Editing a minibinder against a RES domain protein

A lone histidine is the only side chain likely ever to carry positive charge in this site, where acidic residues mingle with hydrophobic ones. It belongs to the target, a RES domain protein from Bacillota.

Target sequence: MICCLNCFKDIHIKDIIETLDKKGNCDVCGKMETYIYDTDEPSVDLIQLFDGLLDTYKPLSNLPSNFPKEKLDILRNELFENWNIFNLEKEKIIFLLKNICKQKYDESPNIFDELVGIDEFQDENYVLENSLLKSYTWEDFVKGIRNENRFHTNYFNLDIFNSFLKYAQKSYEKGTTFYRARISDAGGLEKNKMGAPPLDIASDGRVNASGISCLYLSKLSETTIHEIRAGAHDFVTIGSFRLKEDISIVNLMNLHQISPFSTIDDIDFLQHAINRRHLEKIGNEIAKPLRRQDSPLDYLPTQYISDFIKSKGYQGIEYKSTMHVGGKNLAIFNEDLLECIDVYVEKINGVNYSHLPEPFE

Starting 78-residue minibinder: MSKKEKKKEKKRRRKIFFKLTHLFIKVARRQREKGKKGEEKFQKARERYKRLMEKGIDGLGKEEVKEAFEELEEILNE

Here is the predicted structure of the unmutated complex.
Amino acid sequence: MICCLNCFKDIHIKDIIETLDKKGNCDVCGKMETYIYDTDEPSVDLIQLFDGLLDTYKPLSNLPSNFPKEKLDILRNELFENWNIFNLEKEKIIFLLKNICKQKYDESPNIFDELVGIDEFQDENYVLENSLLKSYTWEDFVKGIRNENRFHTNYFNLDIFNSFLKYAQKSYEKGTTFYRARISDAGGLEKNKMGAPPLDIASDGRVNASGISCLYLSKLSETTIHEIRAGAHDFVTIGSFRLKEDISIVNLMNLHQISPFSTIDDIDFLQHAINRRHLEKIGNEIAKPLRRQDSPLDYLPTQYISDFIKSKGYQGIEYKSTMHVGGKNLAIFNEDLLECIDVYVEKINGVNYSHLPEPFE
Amino acid sequence: MSKKEKKKEKKRRRKIFFKLTHLFIKVARRQREKGKKGEEKFQKARERYKRLMEKGIDGLGKEEVKEAFEELEEILNE
């Protein structure tokens, strides 16, 4: 059976298939004239990669009799919802996987056909040692930071988090340009007014605590206009900021999409499985916009995480814009790494709101 | 071997095989960047990897694994 690199989201699997440099038509997704992999005459052994993934799961018949019923699901749902490996609908995922792992399907069809679960998730010691949140929820962590101990919480596993950070590292080269906007009058602001607020007056945000300044930027100038919440007929000054040197940052947009096949020496399949949702939550929480009704207490959990990232020597973080679809934001811990090289003024002619009813709970 | 020891050994062998696969892909990518000049070395690396793939994780001998890493690393560093 012929599959292709477009059947996968996982960058390492796609890289393997592309590197083999065989072209043809995909039997699974229908893509034509693309890089292909033949499961019947494999040129590289994807079987061991996916057998390792499958060994994460046990069929219901091999699980303890007291295994929680709500923790069971069929394999295709697990792979579709809880992993970022396949770029296929559920039925095609299981069809492809049976053809990659023919021997495992022949010997142990119950993994493919029965409800499955992950036995280690019921082991309290395993969860305590390997989960980012130990045995707690995100809400428990938030409460702990807000009301119990802000600097030395026991609800978060920094060692596990640190192991993921090095696989989320991204570099930007000297000379790369980013943008920052500030609301101004029609005359605008000069370059020296476009930087981060002075330390003594810096208000807190999701990345920085009050009094600790960082430089918030966007990859695109249009994104900055959305981020500052300029009103109709406001004037904004847009500053172009250029990197003075290469920098290393953490990309929080895709923490949950780190390839389990690339981390085998540090992070195994089980550690990916137990933490995927927690990593996704961290990325989403840091990306949340500042709101007028926010309490400073609402920022403490993301500030805790960002401060840890800073303490590991990273120079900033990258996160998605929730104000501008497809936009990317950066928070740079040391503004001296950048120089404002140009400013210009724009007038906001109008604002469009997108809105939906909020469900009652 | 106990059930636990067999599982640990299989996991260890799978990890070795993953490392061989990653190294082969690095070699292949670098030789492809060289175009025609890299074709002979790419095919040499491919044949070494293919022989290991055909044996699978249960058939990997320590000396054979060592030779494979050495050959692939030599090709990578050329």
């Amino acid at each position: 059976m012929i599959c292709c690199l477009n059947c996968f989201k996982d960058i390492h699997i796609k890289d393997i298939i592309e590197t083999l440099d065989k072209k043809g038509n995909c039997d699974v997704c229908g893509k034509m004239e693309t890089y292909i992999y033949d499961t019947d005459e494999p040129s590289v052994d994807l079987i061991q990669l996916f057998d390792g993934l499958l060994d994460t799961y046990k069929p219901l018949s091999n699980l303890p009799s007291n295994f929680p019923k709500e923790k069971l699901d069929i394999l295709r749902n697990e792979l579709f919802e809880n992993w970022n490996i396949f770029n296929l609908e559920k039925e095609k995922i299981i069809f492809l996987l049976k053809n990659i792992c023919k021997q495992k399907y022949d010997e142990s069809p119950n993994i493919f056909d029965e409800l499955v679960g992950i036995d280690e998730f019921q082991d309290e010691n395993y969860v305590l040692e390997n989960s980012l949140l130990k045995s707690y929820t995100w809400e428990d962590f938030v409460k702990g930071i807000r009301n119990e101990n802000r600097f030395h919480t026991n609800y978060f596993n920094l060692d596990i988090f640190n192991s993921f950070l090095k696989y989320a590292q991204k570099s930007y080269e000297k000379g790369t340009t980013f943008y920052r906007a500030r609301i101004s009058d029609a005359g605008g602001l000069e370059k020296n007014k476009m930087g981060a607020p002075p330390l003594d007056i810096a208000s807190d945000g999701r990345v920085n605590a009050s009094g600790i300044s960082c430089l918030y930027l966007s990859k695109l100038s249009e994104t900055t206009i959305h981020e500052i919440r300029a009103g109709a007929h406001d004037f904004v000054t847009i500053g172009s900021f250029r990197l003075k040197e290469d920098i290393s940052i953490v990309n929080l947009m895709n923490l949950h999409q780190i390839s389990p096949f690339s981390t085998i020496d540090d992070i195994d399949f089980l550690q990916h499985a137990i933490n995927r949702r927690h990593l996704e939550k961290i990325g989403n929480e840091i990306a949340k916009p500042l709101r007028r009704q926010d309490s400073p207490l609402d920022y403490l959990p993301t500030q805790y995480i960002s401060d840890f990232i800073k303490s590991k020597g990273y120079q900033g973080i990258e996160y998605k814009s929730t104000m501008h679809v497809g936009g990317k934001n950066l928070a740079i811990f040391n503004e001296d790494l950048l120089e404002c090289i140009d400013v210009y003024v724009e007038k906001i002619n109008g604002v469009n709101y997108s809105h939906l009813p909020e469900p009652f709970e | 071997m106990s059930k636990k020891e067999k599982k640990k050994e299989k996991k260890r062998r799978r990890k070795i095989f993953f490392k061989l696969t990653h190294l082969f892909i690095k070699v292949a990518r670098r030789q492809r960047e060289k175009g025609k000049k890299g074709e002979e070395k790419f095919q040499k690396a491919r044949e070494r990897y293919k022989r290991l793939m055909e044996k699978g994780i249960d058939g990997l001998g320590k000396e054979e694994v060592k030779e494979a890493f050495e050959e692939l690393e030599e090709i990578l560093n050329e």

All structures and outcomes here are computed predictions, and real binding may differ.

Binder helix 1 makes most of the starting interface. Its F17 lies against target D45 and Q48, its F18 against target Q48, L49, I264 and F269, and its R14, R29 and R32 pair with target aspartates. Each mutant is built on the running best, initially this design.

1. I'd call R46->K a loser for predicted binding, by a large margin. Binder R46, in helix 2, sits near the like charge of target K22. Lysine keeps that charge, yet the mutant cannot be placed reliably on the target. The contacts do not explain why so mild an edit costs so much.

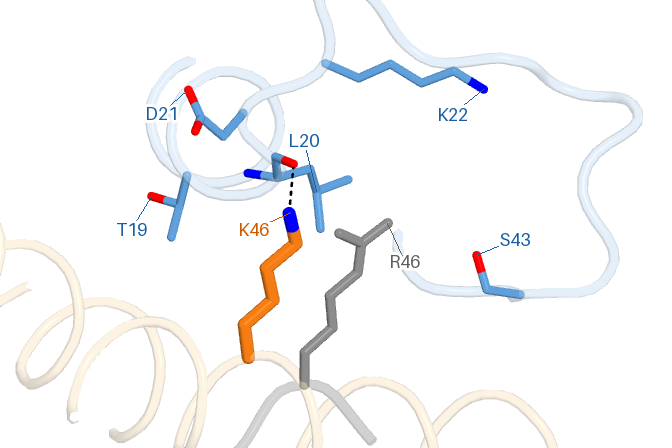
R46->K near target T19, D21 and K22, with the old side chain gray, the new one orange and target residues blue. These views use one predicted model apiece and draw its polar contacts as dashes; the discussion ignores those that don't recur across predictions.

2. The variant with R14->K, F18->I, A28->M and R32->V, all in helix 1, is predicted to be a much weaker binder than the running best. It has no dependable binding geometry. Valine cannot keep the R32 salt bridge to target D21, and isoleucine offers less hydrophobic surface than F18, but no single edit can be blamed.

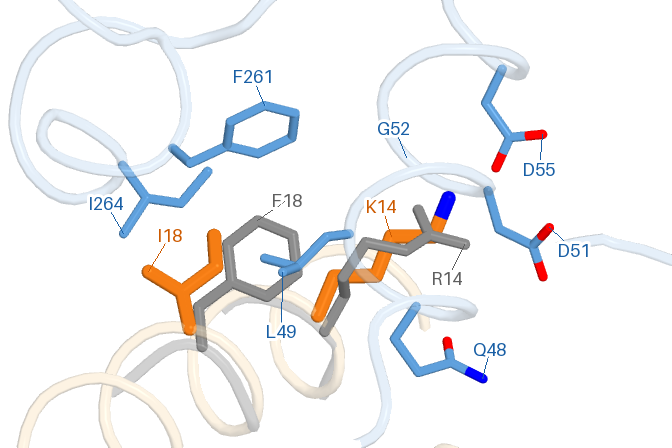
F18->I and R14->K, laid onto the earlier pose, with target Q48, L49, D55 and I264.

3. For H22->S, the direction of predicted binding is downward. In helix 1, histidine rests against target H12 and S262 and hydrogen-bonds to the target F261 backbone. The shorter serine only grazes H12 and F261, and binder F17, I25 and M53 each lose a contact, although I25 gains another. Histidine's reach seems useful in this pose, and the starting design stays.

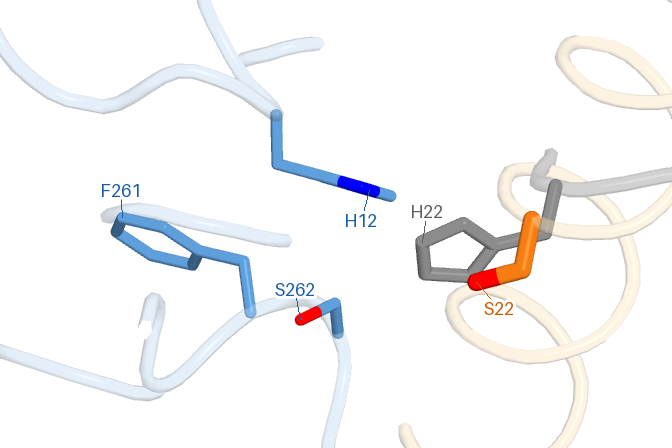
H22->S beside target H12, F261 and S262.

4. For the variant with R46->K, K50->R, E54->A and I75->V, predicted binding improves greatly, and all four edits are carried forward. The pose shifts and helix 2 makes new polar contacts. Binder K46 hydrogen-bonds to the target T19 backbone and pairs with target D21. Where K50 had no stable partner, R50 hydrogen-bonds to target T19 and forms a salt bridge with target D45. Binder positions 54 (helix 2) and 75 (helix 3) make no lasting contact before or after. The gains plausibly outweigh the lost salt bridges to target D265 and D268, though no edit can take sole credit. Notice that R46->K was harmful on its own.

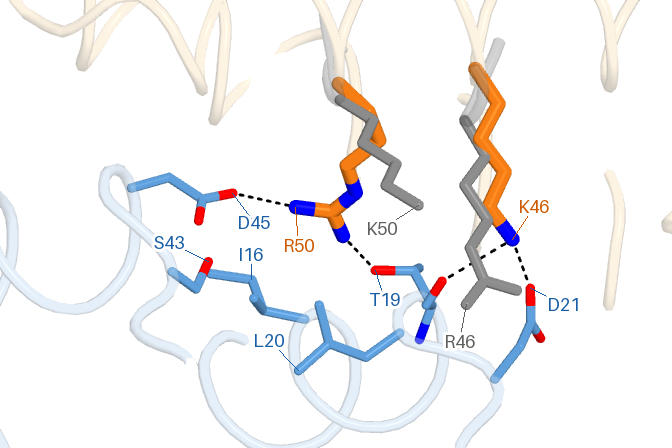
R46->K and K50->R, with the old binder laid onto the new pose, near target T19, D21 and D45.

5. I'd call R50->I a heavy loser for modelled binding. Isoleucine touches target L20 and S43 but cannot replace arginine's polar bonds to target T19 and D45. Binder R32 and K46 also lose salt bridges, suggesting that R50 steadies a wider network.

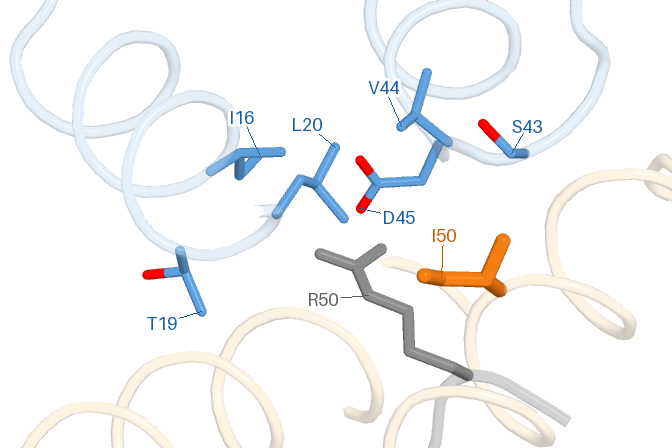
R50->I among target T19, L20, S43 and D45.

6. The variant with R14->K, H22->V, I25->L and K46->Y is expected to bind far more weakly than the running best. No trustworthy complex emerges. Tyrosine lacks the charge that binder K46 offers target D21, and valine cannot make the H22 hydrogen bond, now directed at the target S262 backbone. Either loss may contribute, as may the other edits.

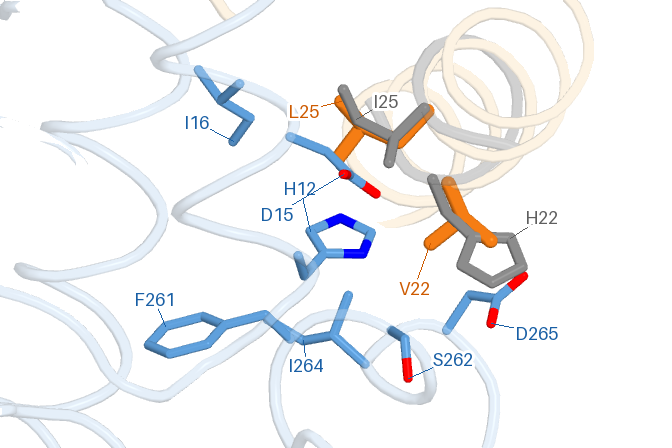
I25->L and H22->V near target H12, D15, I16 and S262.

7. For H22->S on the current running best, predicted binding moves upward, and the edit is kept. Serine gives up the hydrogen bond to target S262 and only brushes target H12, F261, I264 and D265, so the contacts do not explain the gain. The same edit hurts in mutant 3; perhaps the shifted pose suits a smaller residue.

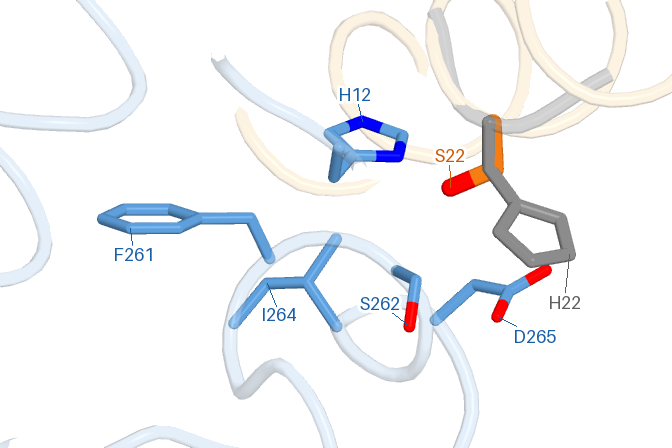
H22->S with target H12, F261, S262, I264 and D265.

8. For the R50->L variant, computed binding deteriorates sharply. Leucine just reaches target L20, and the bonds to target T19 and D45 disappear. Extra packing by binder F18 and T21 does not compensate. As with isoleucine, a hydrocarbon side chain seems a poor substitute for a charged hydrogen-bond donor.

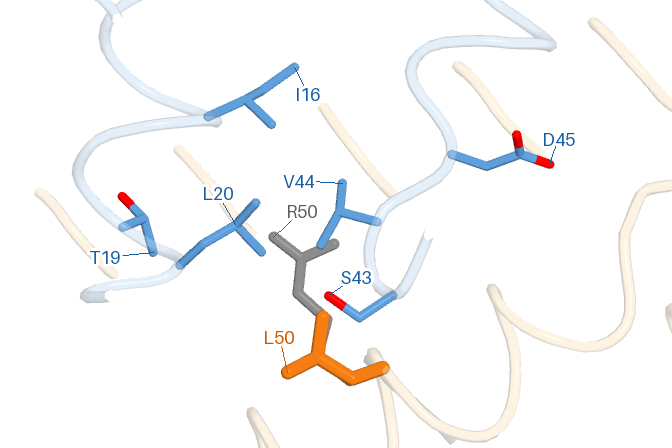
R50->L near target T19, L20 and D45.

9. I'd call the combination of F18->Y, T21->P, S22->H and I25->V a big loser for predicted binding. The local contacts look reasonable: binder Y18 and H22 hydrogen-bond to the backbones of target Q48 and S262, P21 meets target D45, and V25 keeps its partners. However, proline may strain helix 1, histidine reverses a helpful edit, and binder K46 loses its hydrogen bond to target T19.

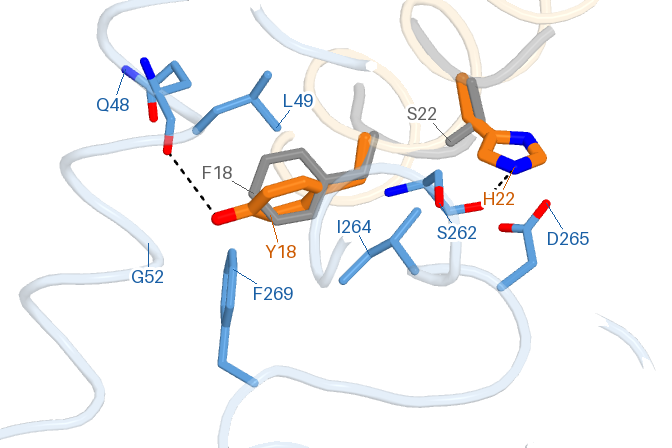
F18->Y and S22->H with target Q48, L49, S262 and I264.

10. The I25->V variant is predicted to be about the same as the running best in binding. Valine is one carbon smaller but still reaches from helix 1 to target H12, D15 and I16. This makes it an unlikely sole culprit in mutant 9. The running best keeps I25.

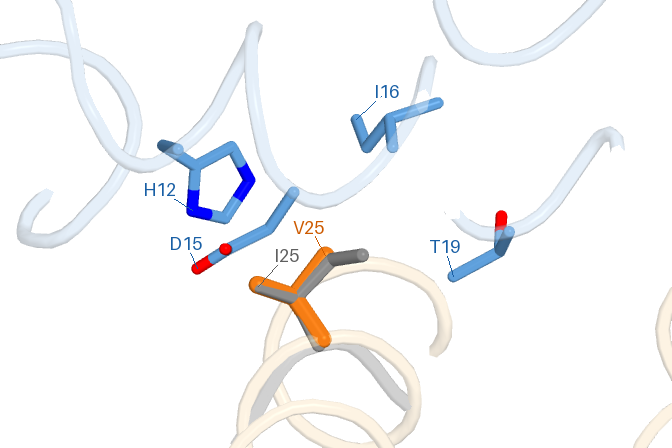
I25->V beside target H12, D15 and I16.

11. With F18->L, F24->L, I25->Y and Y49->F, predicted binding heads steeply downward. The binder finds no convincing placement. Phenylalanine lacks the hydroxyl that lets Y49, in helix 2, hydrogen-bond to target D45. Helix 1 also loses two rings, and its new tyrosine may crowd target H12 and I16. These effects cannot be separated.

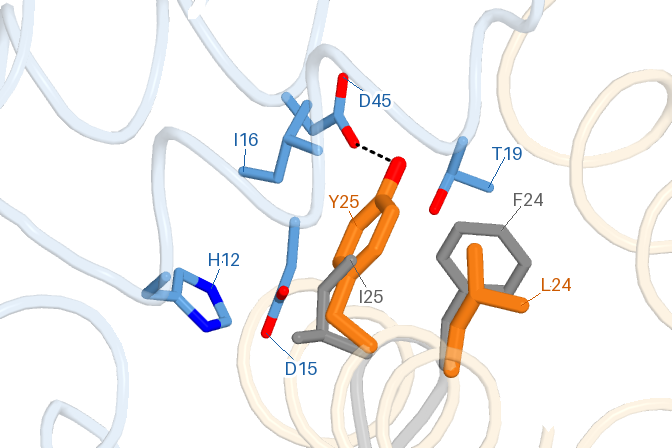
I25->Y and F24->L near target H12, D15, I16 and T19.

12. For the variant with F17->G, R32->E, R50->Y and I57->P, binding is expected to deteriorate greatly. Its placement is uncertain, so only the old contacts offer clues. Glycine removes the packing against target V44, D45 and Q48, glutamate puts negative charge where R32 pairs with target D15 and E18, and tyrosine cannot form a salt bridge with target D45.

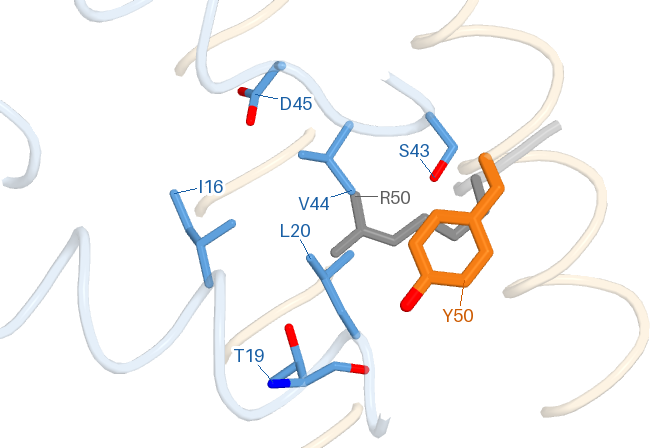
R50->Y among target T19, L20, S43 and D45.

13. I'd call A28->L, K37->Q, K46->A and I57->L together a major loser for modelled binding. The leucines gain packing against target T19 and Q48. However, binder loop residue 37 lets go of target E18 and Y35, and residue 46 of target T19 and D21. Even the unedited binder R50 loses its polar bonds. Added hydrophobic contact apparently cannot replace this charged network.

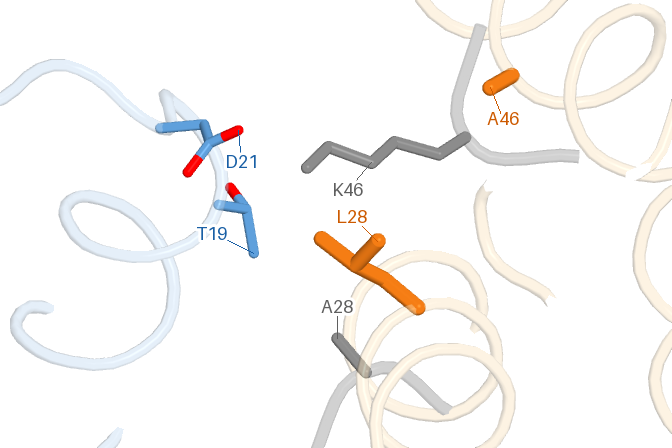
K46->A and A28->L beside target T19 and D21.

14. The variant with F17->G, F24->L, R32->Y and R50->V is computed to be a far weaker binder than the running best. Binder L24 still meets target T19, Y32 hydrogen-bonds to that residue's backbone, and V50 touches target S43. Losing the F17 ring and both arginines' salt bridges probably outweighs these contacts.

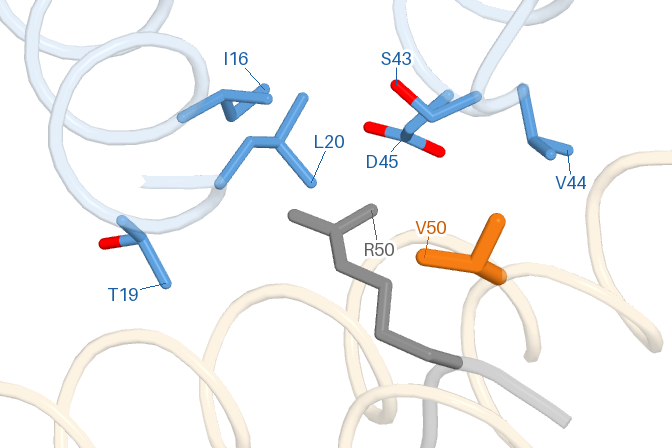
R50->V near target T19, S43 and D45.

15. For F24->N, the predicted direction is sharply downward. The phenylalanine in helix 1 lies against target T19, which the small, polar asparagine hardly reaches. Binder R32, K37 and K46 each lose a polar contact, despite added packing earlier in helix 1. The ring may help hold this end of the interface in place.

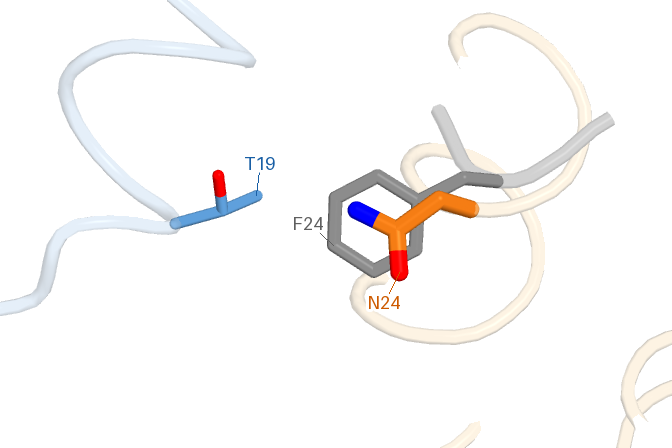
F24->N beside target T19.

The best design overall is mutant 7, which carries H22->S, R46->K, K50->R, E54->A and I75->V. It is predicted to bind far better than the start, with a confidently modelled interface.

Final sequence: MSKKEKKKEKKRRRKIFFKLTSLFIKVARRQREKGKKGEEKFQKAKERYRRLMAKGIDGLGKEEVKEAFEELEEVLNE

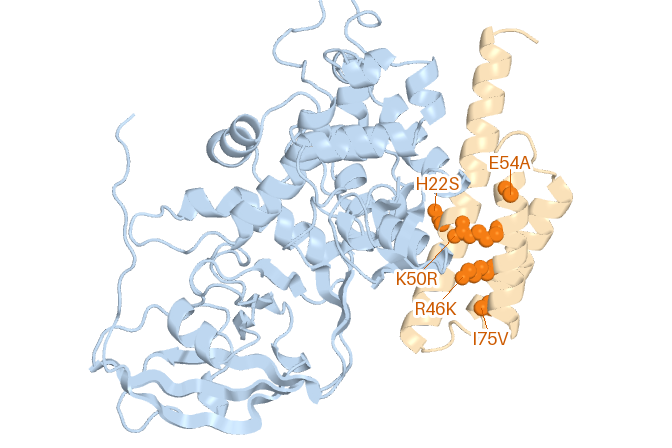
The final complex, with the target pale blue, the binder pale orange and side chains that differ from the start as orange spheres.

The predictions favor a binder that combines hydrophobic packing with positive side chains facing the target's acids. On helix 1, F17 covers target V44, D45 and Q48, and F18 covers target Q48, L49 and I264, though neither is edited alone. Binder position 24 prefers phenylalanine to asparagine against target T19, position 25 accepts isoleucine or valine, and position 22 favors serine only in the shifted pose.

On helix 2, the best-supported preference is arginine at 50, linking target T19 and D45. Alongside it, binder K46 pairs with target D21, and binder Y49 hydrogen-bonds to target D45. Binder R14, R29, R32 and K37 supply the other salt bridges, to target D55, D15 and E18. The predictions disfavor hydrophobic replacements for R50 and, less certainly because those edits come in groups, removing or reversing the other positive charges or putting proline or glycine into helix 1.